Substitutions at a nanobody interface with ribosomal protein bS6

The surface covered by this nanobody combines a helical stretch, rich in aspartates, with neighbouring strands that present valine and phenylalanine side chains. It belongs to the small ribosomal subunit protein bS6 from Bacteroidota. All structures and binding outcomes here come from a structure prediction model, and none is measured in an assay.

Target sequence: MSNYEIVFLANPVLSDQQLDETSNKYLDFLKTKKSEVVNFESWGLKKLAYPIQNKTTAFYFLIEIKTEEVSGLSELEILFKRDERVLRWLVTKMDKHAVDYAVSRIKRLKKNKEESKK

Starting nanobody: QVQLVESGGGSVQAGGSLRLSCAASGNTSSIYAMGWFRQGPGKEREGVASINRVYGLTYYTDSVKGRFTISQDNAKNTIYLQMNSLKPEDTAMYFCAGYMRRTIFVYRPDYVDYWGRGTQVTVSS

Predicted complex (target, then binder):
């Protein structure tokens, strides 16, 4: 059982309905590959550090999974490549320490955000 | 046709806790997610928390993260909102929300398909 982080960037011109269709497509695909989805985040429209396909913004999505079947990830990348709604993607394997750090970072960012609003 | 019934509201001092419940009845198989909105006097209704029945994935608005916990009992078609470390700012009418569509926009009222009647939560300083 290994943890993976999946990030994908979607075309900034997509409608709300298209964003739902896109995210549901990939969540459903991961379920068919017996991947446990442990986290899903939609960060909304974000400014890119550099243009991608002449776009300066994109919708940012994060999916964290646990899986034993890495072959599903190869299929996922093919689906991303064929999907005109997706500008970029990155699949990263996480070890135990990277998972623990990510959880701790989220807790620290949340605490700092609350303190700065005071 | 779905009916949502909230319970568990009341008055509590700051720092206290309350647990809200929302039971769904009727055609509950059509519900993909349930959640909570709140509306204070003279304010817009805002999303508080939601839970996706398919994956158990949760959403929380920033102001309640770490203090509120949403959970579900699918056998009873019921969700719960455990509200800890309550603040006067949490004073509002709390509404249960039901979603018939799978959407990432669970915090927007216009994506809600069914509303409960609401339960009052009052937090005194």
């Amino acid at each position: 059982m290994s943890n993976y982080e999946i990030v994908f960037l979607a075309n900034p011109v997509l409608s709300d309905q298209q964003l739902d269709e896109t995210s549901n497509k990939y969540l459903d695909f991961l379920k068919t590959k017996k991947s446990e989805v442990v986290n899903f985040e939609s960060w909304g429209l974000k400014k890119l550090a550099y243009p991608i396909q002449n776009k300066t913004t994109a919708f940012y999505f994060l999916i964290e999974i646990k899986t034993e079947e890495v072959s599903g990830l190869s299929e996922l990348e093919i689906l991303f490549k064929r999907d005109e709604r997706v500008l970029r993607w990155l699949v990263t394997k996480m070890d135990k320490h990277a998972v623990d750090y990510a959880v701790s970072r989220i807790k620290r960012l949340k605490k700092n955000k609350e303190e700065s609003k005071k | 046709q779905v009916q949502l019934v909230e319970s568990g509201g009341g008055s509590v001092q700051a720092g206290g806790s309350l647990r809200l419940s929302c039971a769904a009845s009727g055609n509950t198989s059509s519900i993909y997610a349930m959640g909570w909105f709140r509306q204070g006097p003279g304010k817009e209704r805002e999303g508080v928390a939601s839970i996706n029945r398919v994956y158990g994935l949760t959403y929380y608005t920033d102001s309640v993260k770490g203090r509120f916990t949403i959970s579900q009992d699918n056998a009873k078609n019921t969700i719960y909102l455990q509200m800890n470390s309550l603040k006067p700012e949490d004073t509002a009418m709390y509404f249960c929300a039901g979603y018939m569509r799978r959407t990432i926009f669970v915090y927007r009222p216009d994506y809600v398909d069914y509303w409960g009647r609401g339960t009052q939560v009052t937090v005194s300083s």

Numbering is sequential along each chain and follows no antibody scheme. In the starting model, the binder's CDR3 loop meets target D16, L19, D20, N24, D28, F40 and F61, while CDR2 meets target L27, D28, K31 and V37. Each round makes a substitution in the template, the best design so far, and is judged against it.

Round 1. V to I at position 54, in CDR2, leaves predicted binding about unchanged. Valine only grazes target K31, and isoleucine does the same, although the pose shifts. The extra carbon apparently finds little to rest against, and the starting design remains the template.

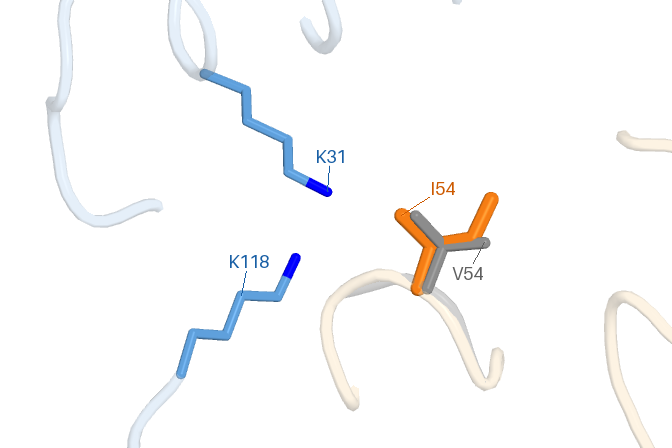
V to I at position 54, with the old binder laid onto the new pose, the old side chain gray, the new one orange and target K31 and K118 blue. Here and below, any dashes link polar atoms that lie close in one sampled model; the description keeps to bonds found in a majority of the models.

Round 2. With Y to W at position 55, also in CDR2, the variant performs about as well as the template in silico. Tyrosine lies against target L27 and K31 and hydrogen bonds to D28 and the L27 backbone. Tryptophan loses those bonds but extends the packing to target V37, so loss and gain may cancel. Tyrosine is kept.

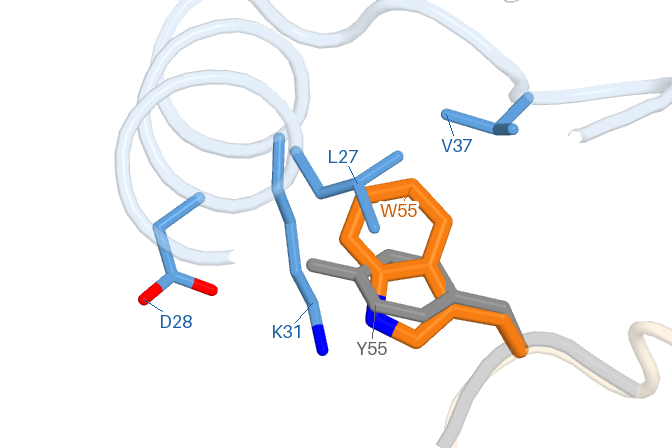
Y to W at position 55, with target L27, D28, K31 and V37.

Round 3. R to Y at position 108, in CDR3, is expected to hurt binding greatly. Arginine forms a salt bridge with target D16, whereas the tyrosine variant cannot be placed on the target with confidence. A neutral ring cannot pair charges with a carboxylate, which is a likely cause.

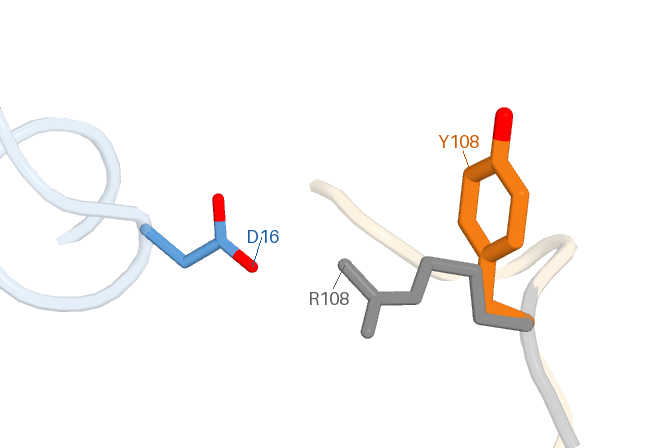
R to Y at position 108 beside target D16, with the variant laid onto the template's pose.

Round 4. F to L at position 105, in CDR3, gives a far poorer predicted binder. Phenylalanine rests on the helix across target D16, L19 and D20, and with leucine the model finds no reliable pose. Leucine is still hydrophobic, so the size or flat shape of the ring probably matters.

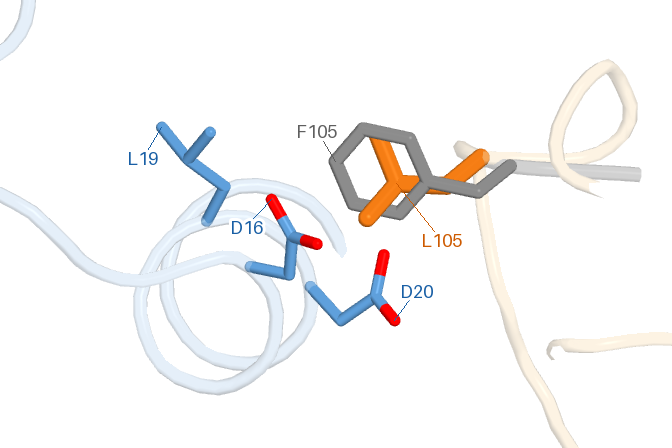
F to L at position 105, with target D16, L19 and D20.

Round 5. After L to Y at position 57, in CDR2, predicted binding is improved. Leucine touches target V37, while tyrosine lies against F40 in the same strand region. The longer, aromatic side chain plausibly benefits from meeting another ring. This variant becomes the template.

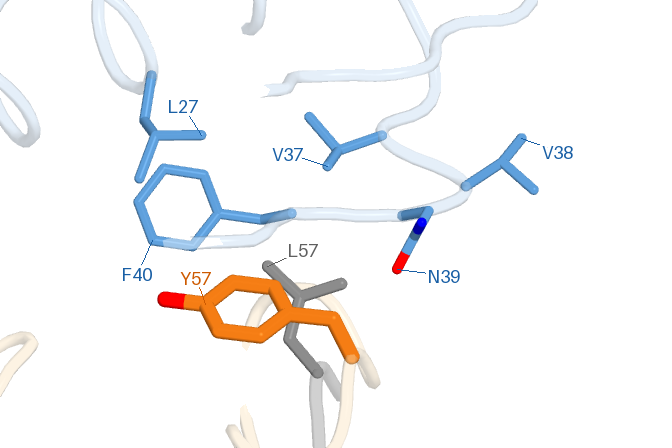
L to Y at position 57, with target L27, V37, N39 and F40.

Round 6. The variant with Y to R at position 55 is far inferior by the score. In the current template, tyrosine sits against target L27 and K31; with arginine, the placement of the binder is uncertain. Tryptophan is tolerated here in round 2, which suggests that a broad ring suits this patch and that a positive charge near K31 does not.

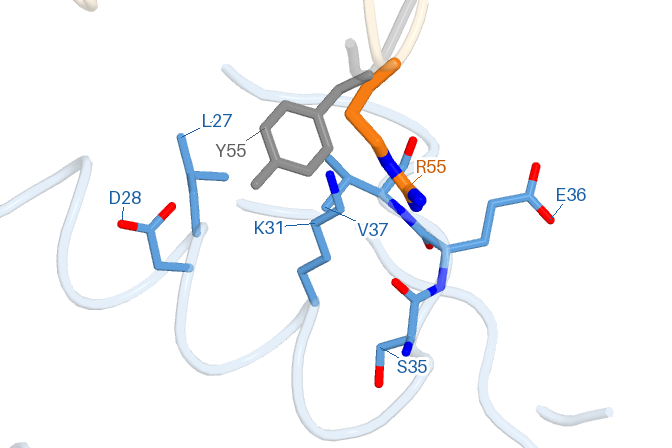
Y to R at position 55 near target L27, D28, K31 and V37, with the variant laid onto the template's pose.

Round 7. Y to F at position 57 makes little difference to predicted binding. Both rings contact target F40, so the tyrosine hydroxyl appears dispensable, and the gain in round 5 probably comes from the ring. The template keeps Y57.

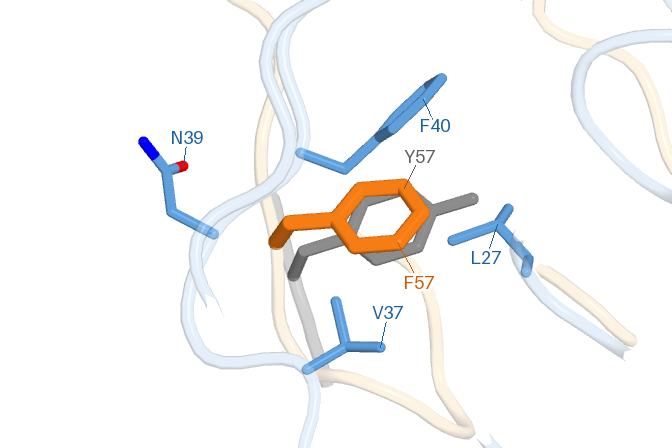
Y to F at position 57, with target L27, V37, N39 and F40.

Round 8. I to V at position 104, in CDR3, underperforms in silico. Isoleucine reaches both F40 and F61 of the target. Valine retains F40 and the hydrogen bond from its own backbone to target D20, but no longer touches F61. Being one carbon smaller, it likely leaves this hydrophobic patch underfilled.

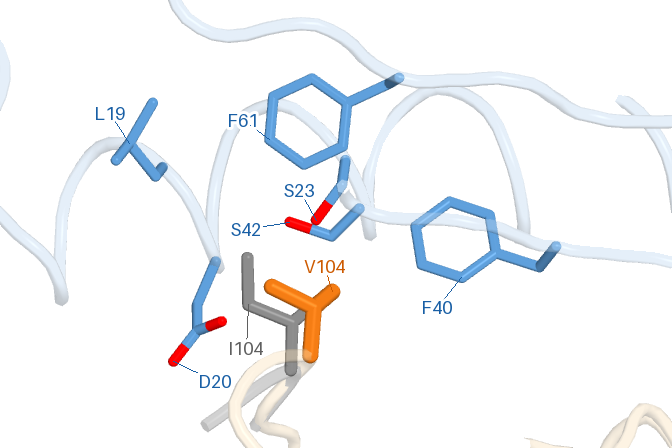
I to V at position 104, with target L19, D20, F40 and F61.

Round 9. Predicted binding is sharply reduced by R to N at position 108. The template's salt bridge to target D16 is no longer possible, and no dependable pose emerges. Asparagine can donate hydrogen bonds but is short and uncharged, so polarity alone seems insufficient.

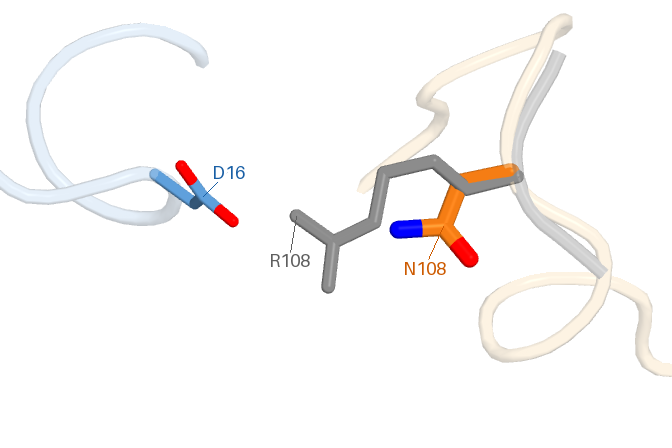
R to N at position 108 beside target D16, with the variant laid onto the template's pose.

Round 10. Y to K at position 57 yields a much poorer predicted binder. Tyrosine rests against target F40, while the lysine variant is docked too uncertainly for contacts to be read. A flexible, charged chain is presumably a poor partner for the phenyl ring.

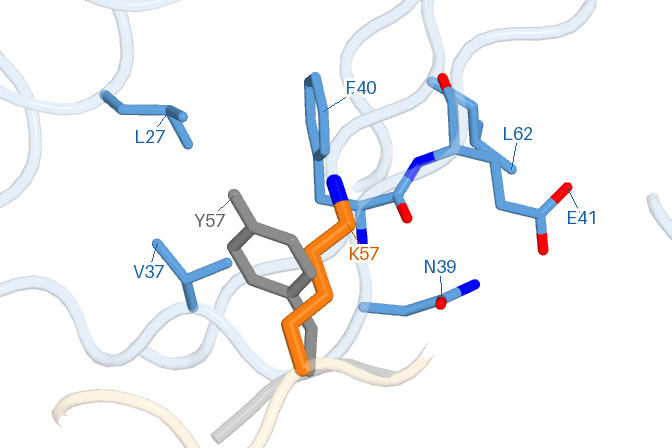
Y to K at position 57 near target V37, N39, F40 and E41, with the variant laid onto the template's pose.

Round 11. F to Y at position 105 is expected to hurt binding severely. Phenylalanine fits against target D16, L19 and D20, yet adding a hydroxyl leaves the model without a convincing complex. There may be no room for the oxygen, or burying it may be costly. Together with round 4, this suggests a site selective for both shape and polarity.

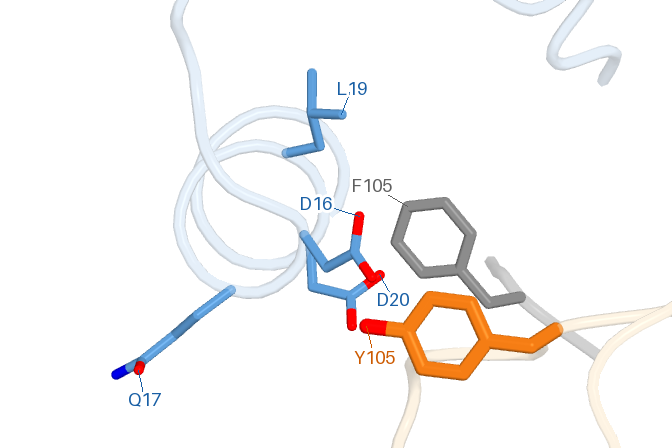
F to Y at position 105 near target D16, Q17, L19 and D20, with the variant laid onto the template's pose.

Round 12. R to H at position 102, in CDR3, outperforms the template in silico. Arginine contacts target N24, hydrogen bonds to it through the binder backbone, and forms a salt bridge with D28. Histidine gives up both bonds, but nestles among target D20, N24 and F40 and hydrogen bonds to S23. Binder I104 also gains contact with target S42. The fit of a compact ring between helix and strand appears to outweigh the lost charge pair. The new template carries Y57 and H102.

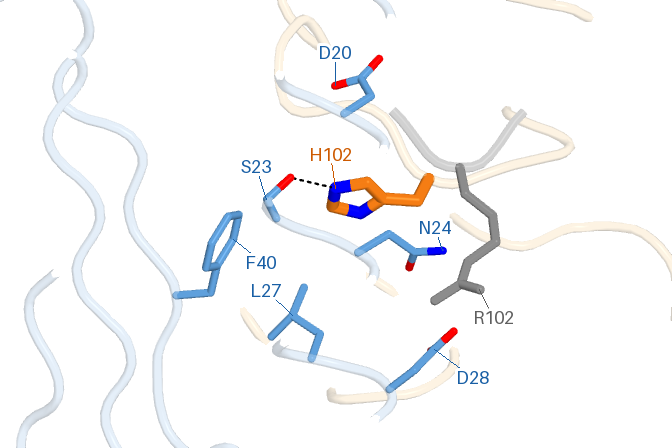
R to H at position 102, with target D20, S23, N24, D28 and F40.

Round 13. Y to M at position 57 is inferior by the score, and by a wide margin. Tyrosine now touches target N39 as well as F40, whereas methionine touches only F40. That difference hardly explains so large a drop, although the result fits a preference for an aromatic ring at this position.

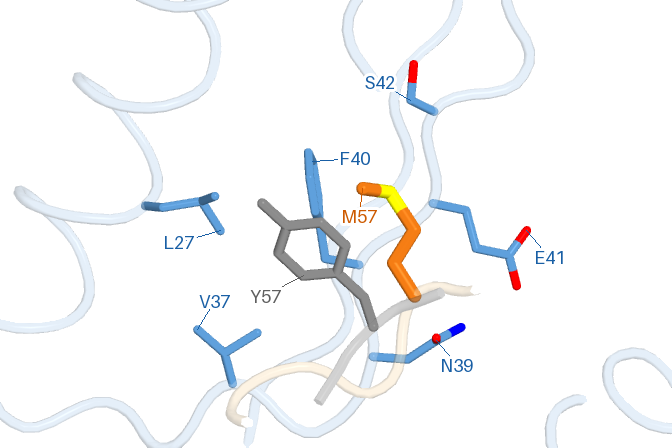
Y to M at position 57, with target V37, N39, F40 and S42.

Round 14. With H to D at position 102, predicted binding is greatly reduced. Histidine bonds to target S23 and lies against D20, N24 and F40; the aspartate variant has no well-defined pose. The substitution removes the ring and adds negative charge near target D20, where repulsion is likely.

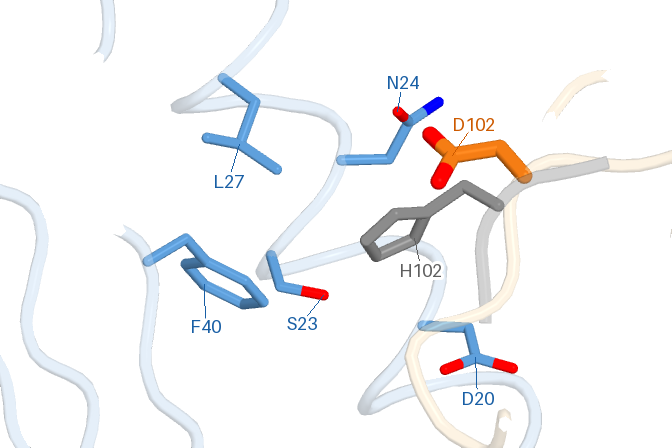
H to D at position 102 near target D20, S23, N24 and F40, with the variant laid onto the template's pose.

Round 15. R to L at position 108 underperforms heavily in silico. Arginine still pairs with target D16 in this template, and with leucine the binder cannot be positioned reliably. A hydrocarbon side chain offers the carboxylate neither charge nor hydrogen bonds, which probably accounts for the loss.

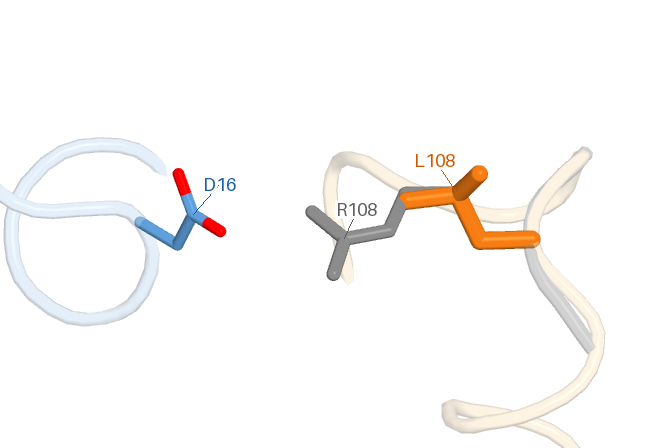
R to L at position 108 beside target D16, with the variant laid onto the template's pose.

Round 16. R to Y at position 108, now made alongside Y57 and H102, again gives a far poorer predicted binder. As in round 3, removing the partner of target D16 leaves the pose uncertain. The gains elsewhere do not seem to make this salt bridge expendable.

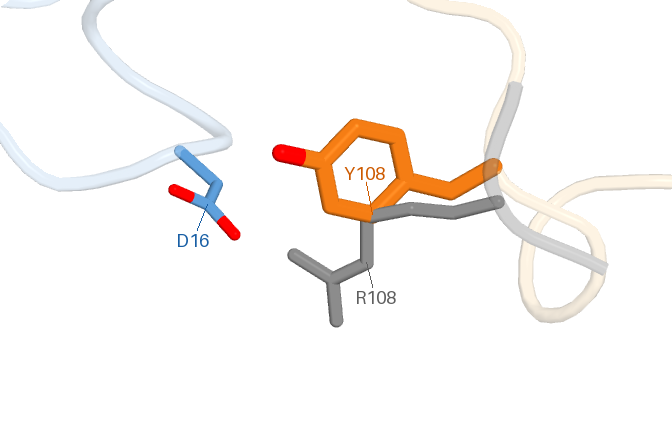
R to Y at position 108 next to target D16, with the variant laid onto the template's pose.

The best design overall is the template from round 12, which combines L to Y at position 57 with R to H at position 102. It is far superior to the starting nanobody by the score, and its interface is predicted with moderate confidence.

Final nanobody: QVQLVESGGGSVQAGGSLRLSCAASGNTSSIYAMGWFRQGPGKEREGVASINRVYGYTYYTDSVKGRFTISQDNAKNTIYLQMNSLKPEDTAMYFCAGYMRHTIFVYRPDYVDYWGRGTQVTVSS

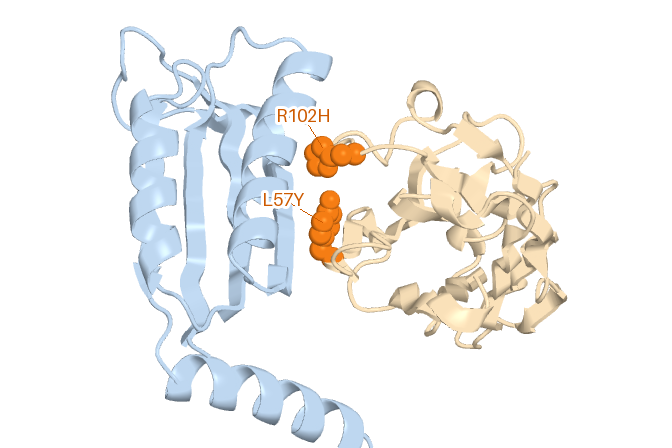
The whole final complex, with the target pale blue, the binder pale orange and the side chains that differ from the start as orange spheres.

The predictions favor a binder that meets the target's aspartates with positive charge and hydrogen bonds while fitting closely around target F40. At target D16, they call for arginine at binder position 108, since the aromatic, polar and aliphatic replacements tried all fare far worse. Binder Y111 and T103 hydrogen bond to target D16 and D20, respectively, although their contributions are untested. The favored packing comes from phenylalanine at binder position 105 against the helix, isoleucine at 104 reaching target F61, and histidine at 102 spanning target S23 and F40.

In CDR2, the models prefer rings: tyrosine or phenylalanine at 57 against target F40, and tyrosine or tryptophan at 55 over target L27 and K31. Position 54 accepts valine or isoleucine about equally. The predictions argue against losing the charge at 108, placing an acid at 102, shortening 104, or making even the conservative changes to leucine or tyrosine at 105. They also disfavor exchanging the CDR2 rings for flexible side chains, such as arginine at 55 and lysine or methionine at 57.